Changes to a helical minibinder against a phage coil-containing protein

The starting design was an 88-residue minibinder with three helices, lying mostly against the loops of its target, a coil-containing protein from an unclassified Caudoviricetes phage. The target sequence may represent just one domain. The structures and effects on binding described here were all inferred by computation, and none was measured.

Target: MAHIKGDYNGEWFNLNAESGITTGTAMKLQNQGTYRVVLQESTTEPLQSDWSGEFMTSLLEEEPSKIITEGSATIWARSSVNSTVSIFAQEI

Starting design: SRPEWLEGLQGFLRIAQENAEQNFRALEGKSPAERRRILEQQARAAAVPIEVIRARIAAVSDPADRRLLERALEVFERHHERLMRELQ

On the binder's first helix, Glu4 hydrogen-bonded to target Gln30 and Ser65, Phe12 lay against target Gln30, Gln32 and Leu59, and Asn19 hydrogen-bonded to target Ser86 and the Gln32 backbone. In the following loop, binder Lys30 reached target Asp7 and Asn9. The second helix brought Ile38, Gln42 and Ala45 to a patch made of target Tyr35, Val81 and Asn82, while binder Leu9, Ile53 and Phe76 gathered around target Leu60. Each mutant was made from, and compared with, the template, meaning the best design at that point.

The first mutant, E18S/A26G, was expected to reduce affinity. Both changes shortened side chains on the binder's first helix. Glu18 had formed a salt bridge with target Lys5, which serine only grazed, and glycine gave up most of Ala26's packing against target Asp7. Binder His79 gained a hydrogen bond to target Tyr35, but the lost charge pair, or glycine's tendency to loosen a helix, may have outweighed it.

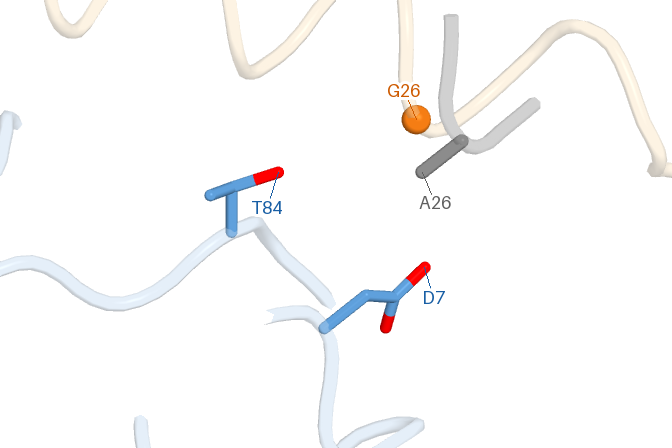
A26G beside target Asp7 and Thr84, with the old side chain gray, the new one orange and the target's residues blue. In every panel, a dashed line is a polar contact in that particular model; the text follows the consensus of the predictions, so the two can differ.

Q42N was inferior by the score. On the second helix, Gln42 had packed against target Tyr35 and Val81 and hydrogen-bonded to Tyr35 and the Asn82 backbone. With asparagine, the binder could no longer be placed reliably. The amide was retained but sat one methylene closer to the helix, which suggests that reach mattered here.

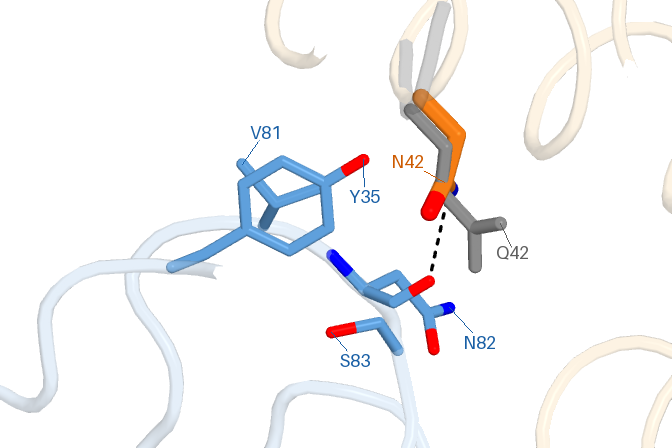
Q42N with target Tyr35, Val81, Asn82 and Ser83.

For K30A, the prediction was reduced affinity. The loop lysine had made a salt bridge with target Asp7 and a hydrogen bond to Asn9, neither of which a methyl group can supply. The mutant's position on the target became uncertain, so this charged contact probably helped anchor the binder.

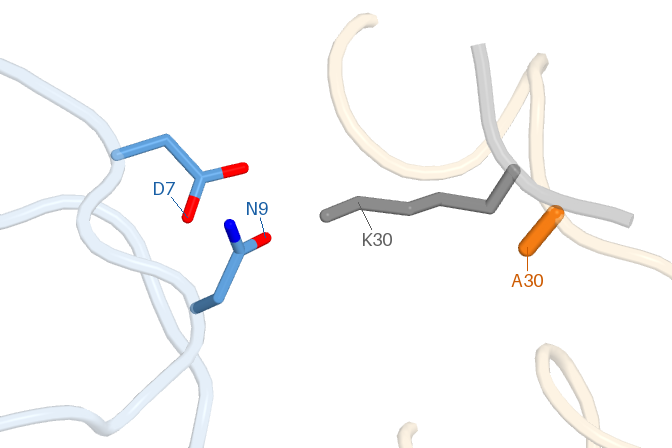
K30A with target Asp7 and Asn9.

W5I/Q41M scored as inferior to the template. On the first helix, isoleucine packed against target Leu59 and Leu60, where tryptophan had only brushed Leu59 and Glu61. Methionine on the second helix stayed as marginal to target Val81 and Asn82 as glutamine had been. Meanwhile binder Leu9 left target Leu60, and binder Asn19 lost its bond to target Ser86, so the local gain may have come at the expense of the first helix's seating.

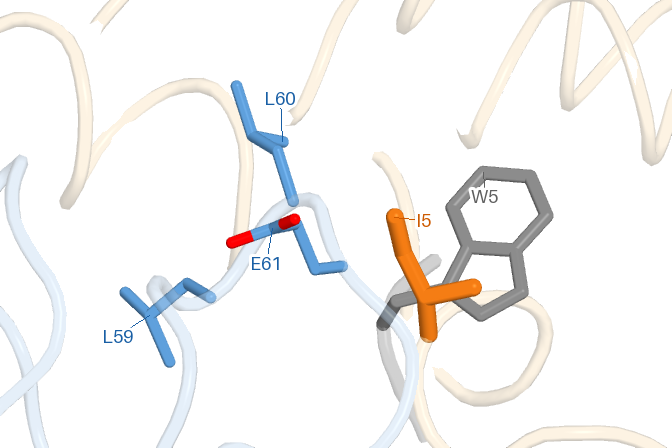
W5I with target Leu59, Leu60 and Glu61.

N23I/K30A was expected to reduce affinity sharply. No dependable binding arrangement emerged. The lysine's links to target Asp7 and Asn9 were removed again, and Asn23, lightly touching target Ser83 and Thr84 from the first helix, became nonpolar. The drop exceeded that for K30A alone, hinting that isoleucine suited this polar loop poorly.

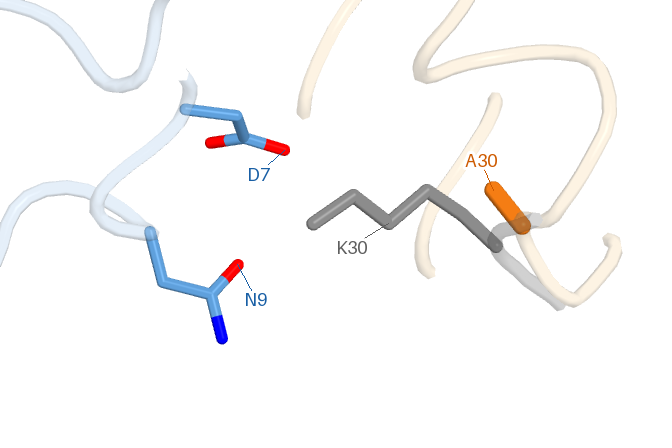
K30A near target Asp7 and Asn9, with the mutant laid onto the earlier design's pose.

By the score, Q41H/A45K was far inferior. Both positions lie on the second helix, where Gln41 had skimmed target Val81 and Asn82 and Ala45 had sat against the ring of target Tyr35. A long, charged lysine could be hard to fit into an alanine's space, but the model gave no trustworthy placement, and the histidine may have contributed too.

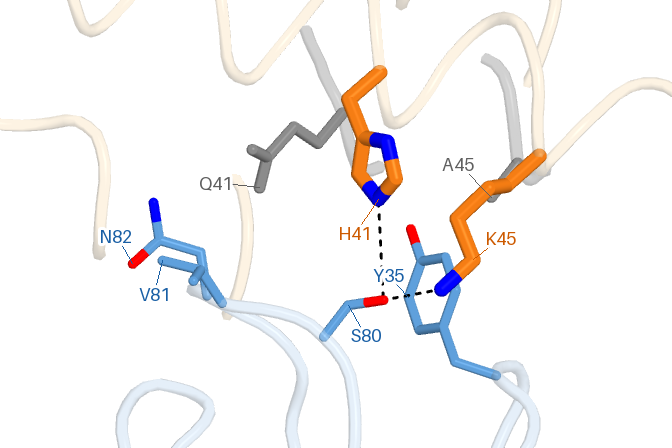
Q41H/A45K with target Tyr35, Ser80, Val81 and Asn82.

V48L left the expected affinity essentially unchanged. Valine on the second helix had only glancing contact with target Glu61, and leucine added an equally faint touch on Arg36. A little more hydrocarbon apparently offered nothing to these charged neighbors. The template stayed as it was.

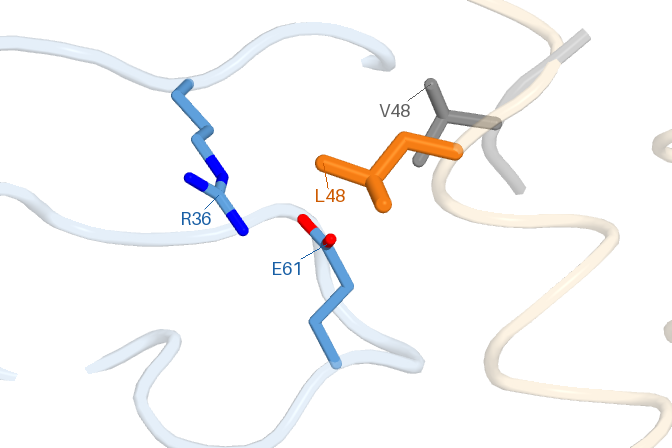
V48L with target Arg36 and Glu61.

E4Q/G8N was expected to enhance affinity and became the template. Near the start of the first helix, Gln4 gave up the glutamate's hydrogen bonds to target Gln30 and Ser65, and position 8 made no lasting target contact as either residue. Binder Leu9 and Phe12 also lost some packing. Farther away, binder Gln41 and Ala45 settled against target Val81, and Gln41 bonded to the Asn82 backbone. The binder may have shifted toward that patch, but contacts at the changed positions do not explain the gain.

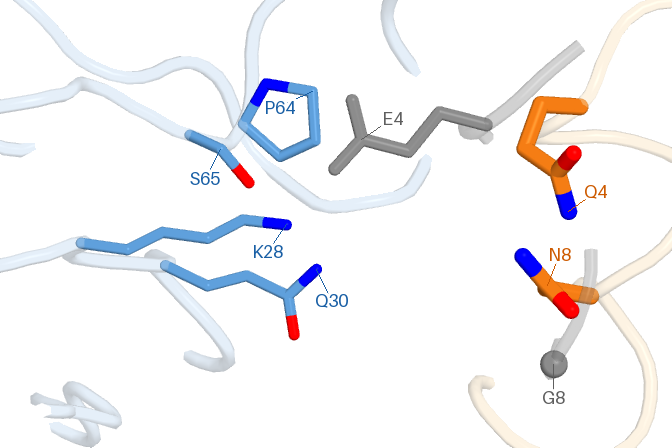
E4Q/G8N with target Lys28, Gln30, Pro64 and Ser65.

Against this template, F12L/A45F was inferior by the score. Leu12 still packed against target Leu59, and Phe45 met target Tyr35 and Val81 just as alanine had. Binder Trp5 even gained packing on target Leu60. The contacts leave the decline unexplained, though the smaller residue at 12 may have fitted less snugly, or the ring at 45 may have crowded its site.

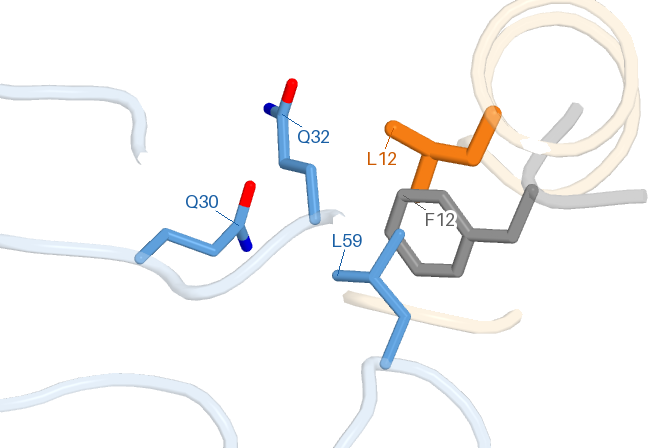
F12L with target Gln30, Gln32 and Leu59.

A46I proved superior by the score and was carried forward. Alanine on the second helix had scarcely reached target Tyr35, whereas isoleucine packed against neighboring Thr34, probably filling spare room with its branched, nonpolar side chain. On the first helix, Leu13 and Ile15 gained packing on target Leu60 and Leu59, respectively, and Asn19 bonded to target Ser86. The gain came despite binder Gln41 losing its recent contacts and binder Ile53 easing off target Leu60.

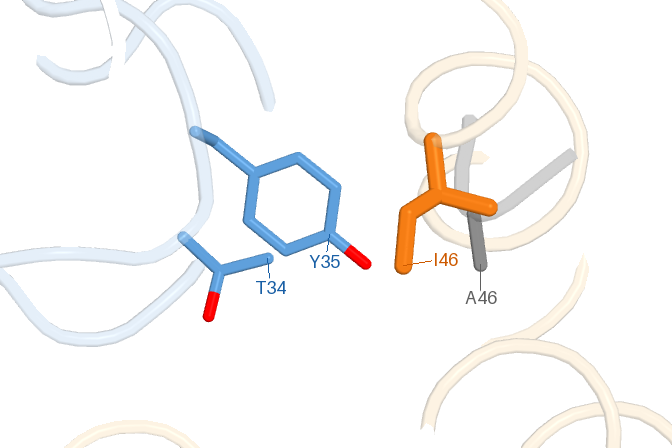
A46I with target Thr34 and Tyr35.

A large reduction in affinity was predicted for R56Q/L83F. Arg56 on the second helix had been in light contact with target Glu62, and glutamine had no stable partner. Phe83 on the third helix remained as peripheral to target Tyr35 as leucine. Binder Leu13 and Ile15 lost their packing on the target's leucines. Removing a positive charge near an acidic loop could be responsible, as could a bulky ring disturbing the binder's own helices.

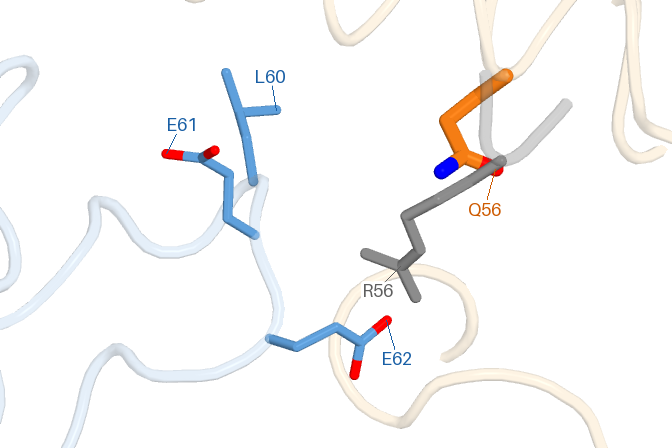
R56Q with target Leu60, Glu61 and Glu62.

Q22N/Q42S was expected to reduce affinity. Shortening Gln22 on the first helix removed a faint contact with target Lys5 and left one with Thr84. Ser42 still packed against and hydrogen-bonded to target Tyr35, but no longer reached Val81 or the Asn82 backbone. Binder Gln41 took over those contacts, while binder Asn19 and Asn23 lost their bonds to target Ser86 and the Thr84 backbone. The result was again consistent with a need for length at 42.

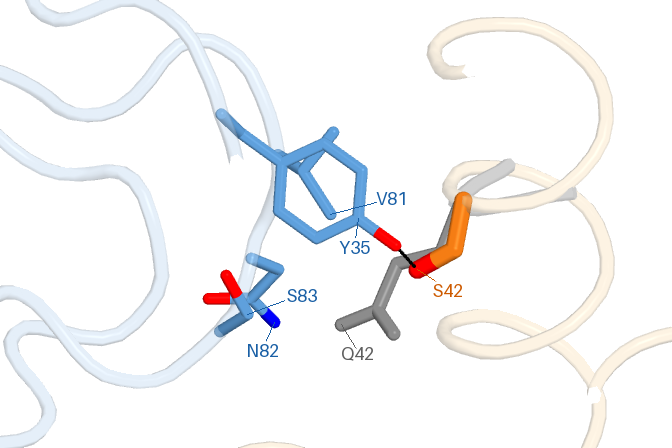
Q42S with target Tyr35, Val81, Asn82 and Ser83.

F12Y/I53K came out superior by the score and became the template. Tyrosine preserved the aromatic packing against target Leu59. On the second helix, Ile53 had been only just touching target Leu60, and lysine hydrogen-bonded to that residue's backbone, placing a positive charge near the acidic Glu61 and Glu62. Binder Phe76 gained packing on target Glu61 and binder His79 bonded to target Tyr35, although Gln42 shed some contacts. Neither change was tried alone, so the credit belongs to the pair.

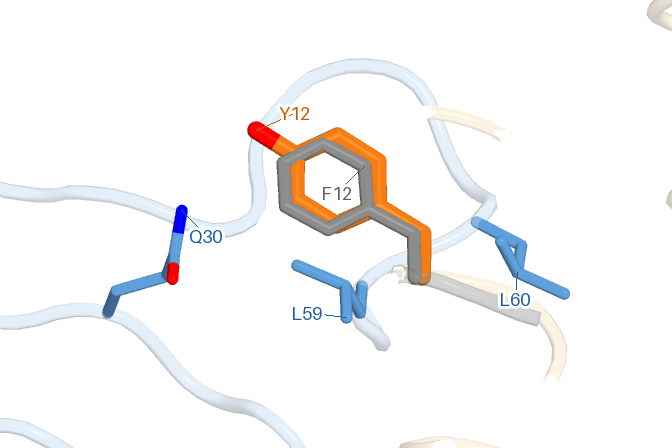
F12Y with target Gln30, Leu59 and Leu60.

I38S/Q42I was far inferior by the score. Ser38 traded isoleucine's packing on target Asn82 for a hydrogen bond to its backbone. Ile42 packed against target Tyr35, Val81 and Ser83, but had no amide for glutamine's bond to the Asn82 backbone. Binder Asn23 moved from target Thr84 to Thr34 and Tyr35, and binder Asn19 and Lys30 lost their bonds to target Ser86 and Asn9. Extra packing apparently could not compensate for a disturbed polar network.

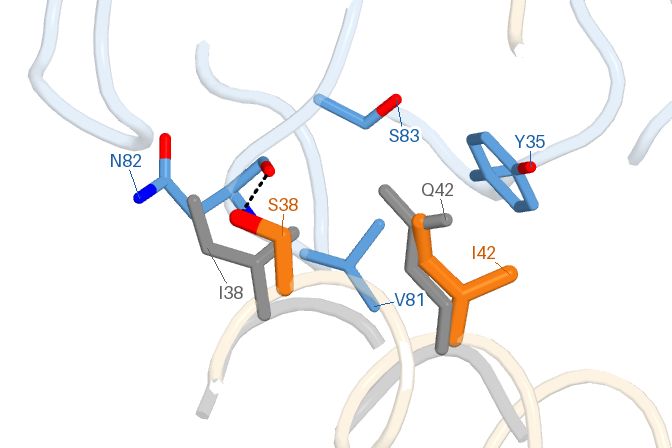
I38S/Q42I with target Tyr35, Val81, Asn82 and Ser83.

P49Q/K53I was about level with the template by the score and was not kept. On the second helix, Gln49 retained proline's packing against target Glu61, added packing on Arg36 and bonded to the Thr34 backbone. Restoring Ile53 removed the bond to the target's Leu60 backbone. Gain and loss may have cancelled, or neither bond may have counted for much.

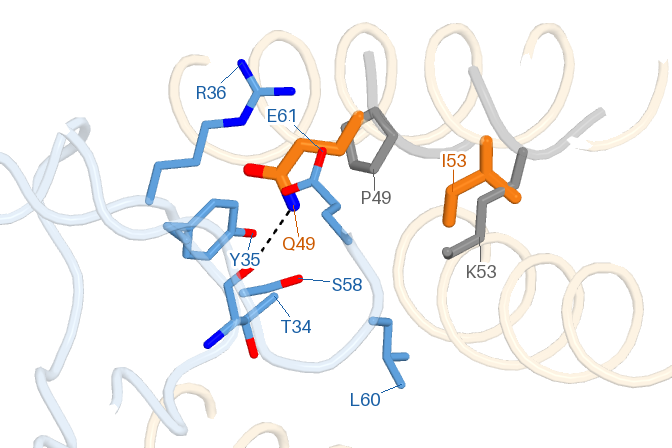
P49Q/K53I with target Thr34, Tyr35, Arg36, Ser58, Leu60 and Glu61.

No appreciable change in affinity was expected from I15L/P49Q either, and the template stood. Leu15 packed against target Gln32 and Leu59 as isoleucine had, and Gln49 again bonded to the target's Thr34 backbone. However, binder Asn19 lost its bond to target Ser86 and binder Ile46 its packing on target Tyr35. Even with Lys53 present, the new hydrogen bond brought no net benefit.

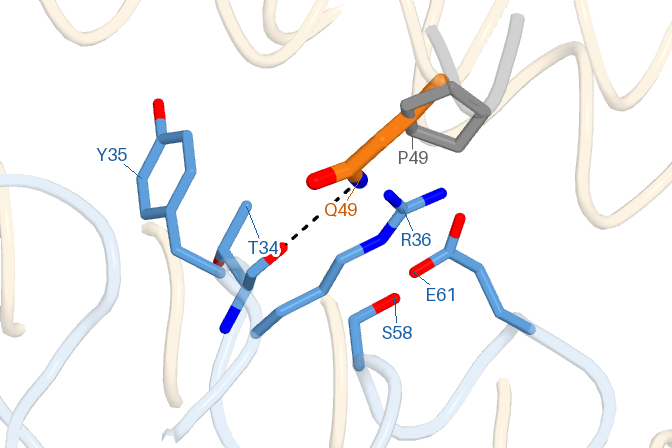
P49Q with target Thr34, Tyr35, Arg36, Ser58 and Glu61.

N23F/V75D was expected to reduce affinity greatly. The binder was left without a well-defined position. Phenylalanine could not reproduce Asn23's side-chain hydrogen bond to the target's Thr84 backbone, and aspartate put a charge on the third helix where Val75 had packed against target Leu60. Either mismatch could have been enough.

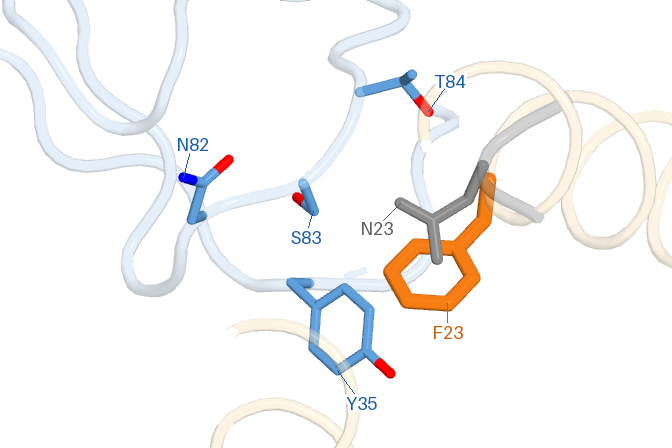
N23F near target Tyr35, Asn82, Ser83 and Thr84, with the mutant laid onto the earlier design's pose.

The best design overall carried E4Q/G8N/F12Y/A46I/I53K. It was far superior to the starting design by the score, and its interface was predicted with confidence.

Final design: SRPQWLENLQGYLRIAQENAEQNFRALEGKSPAERRRILEQQARAIAVPIEVKRARIAAVSDPADRRLLERALEVFERHHERLMRELQ

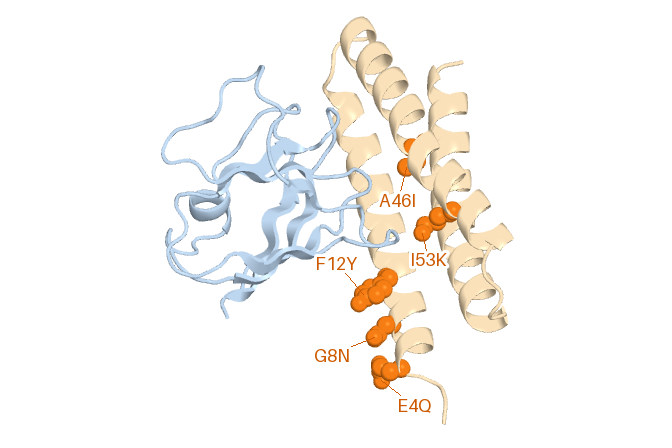
The final complex, with the target pale blue, the binder pale orange and the side chains that differ from the start as orange spheres.

The predictions favor a nonpolar cradle for the target's Leu59 and Leu60, supplied here by binder Tyr12, Leu13, Ile15, Ala16, Ala72, Val75 and Phe76. At target Thr34 and Tyr35, they favor a branched hydrophobic residue at binder position 46, a gain shown by a single change, beside a small one at 45, with His79 bonding to the tyrosine. Around these patches they favor polar side chains of the right reach: binder Gln42 for the target's Asn82 backbone, Lys30 for target Asp7 and Asn9, and Asn19 and Asn23 for the target's Gln32, Ser86 and Thr84. Binder Lys53 and Arg56, the latter ending in a salt bridge with target Glu62, suit the acidic loop, though their separate contributions remain uncertain.

The clearest things to avoid, by these predictions, are shortening Gln42 and removing Lys30. Evidence from paired changes also argues against hydrophobic residues at 23 or 42, bulk at 45, and a charge at 75 against the target's Leu60. The substitutions tried at binder positions 15, 48 and 49 appeared tolerated but offered no expected gain in affinity.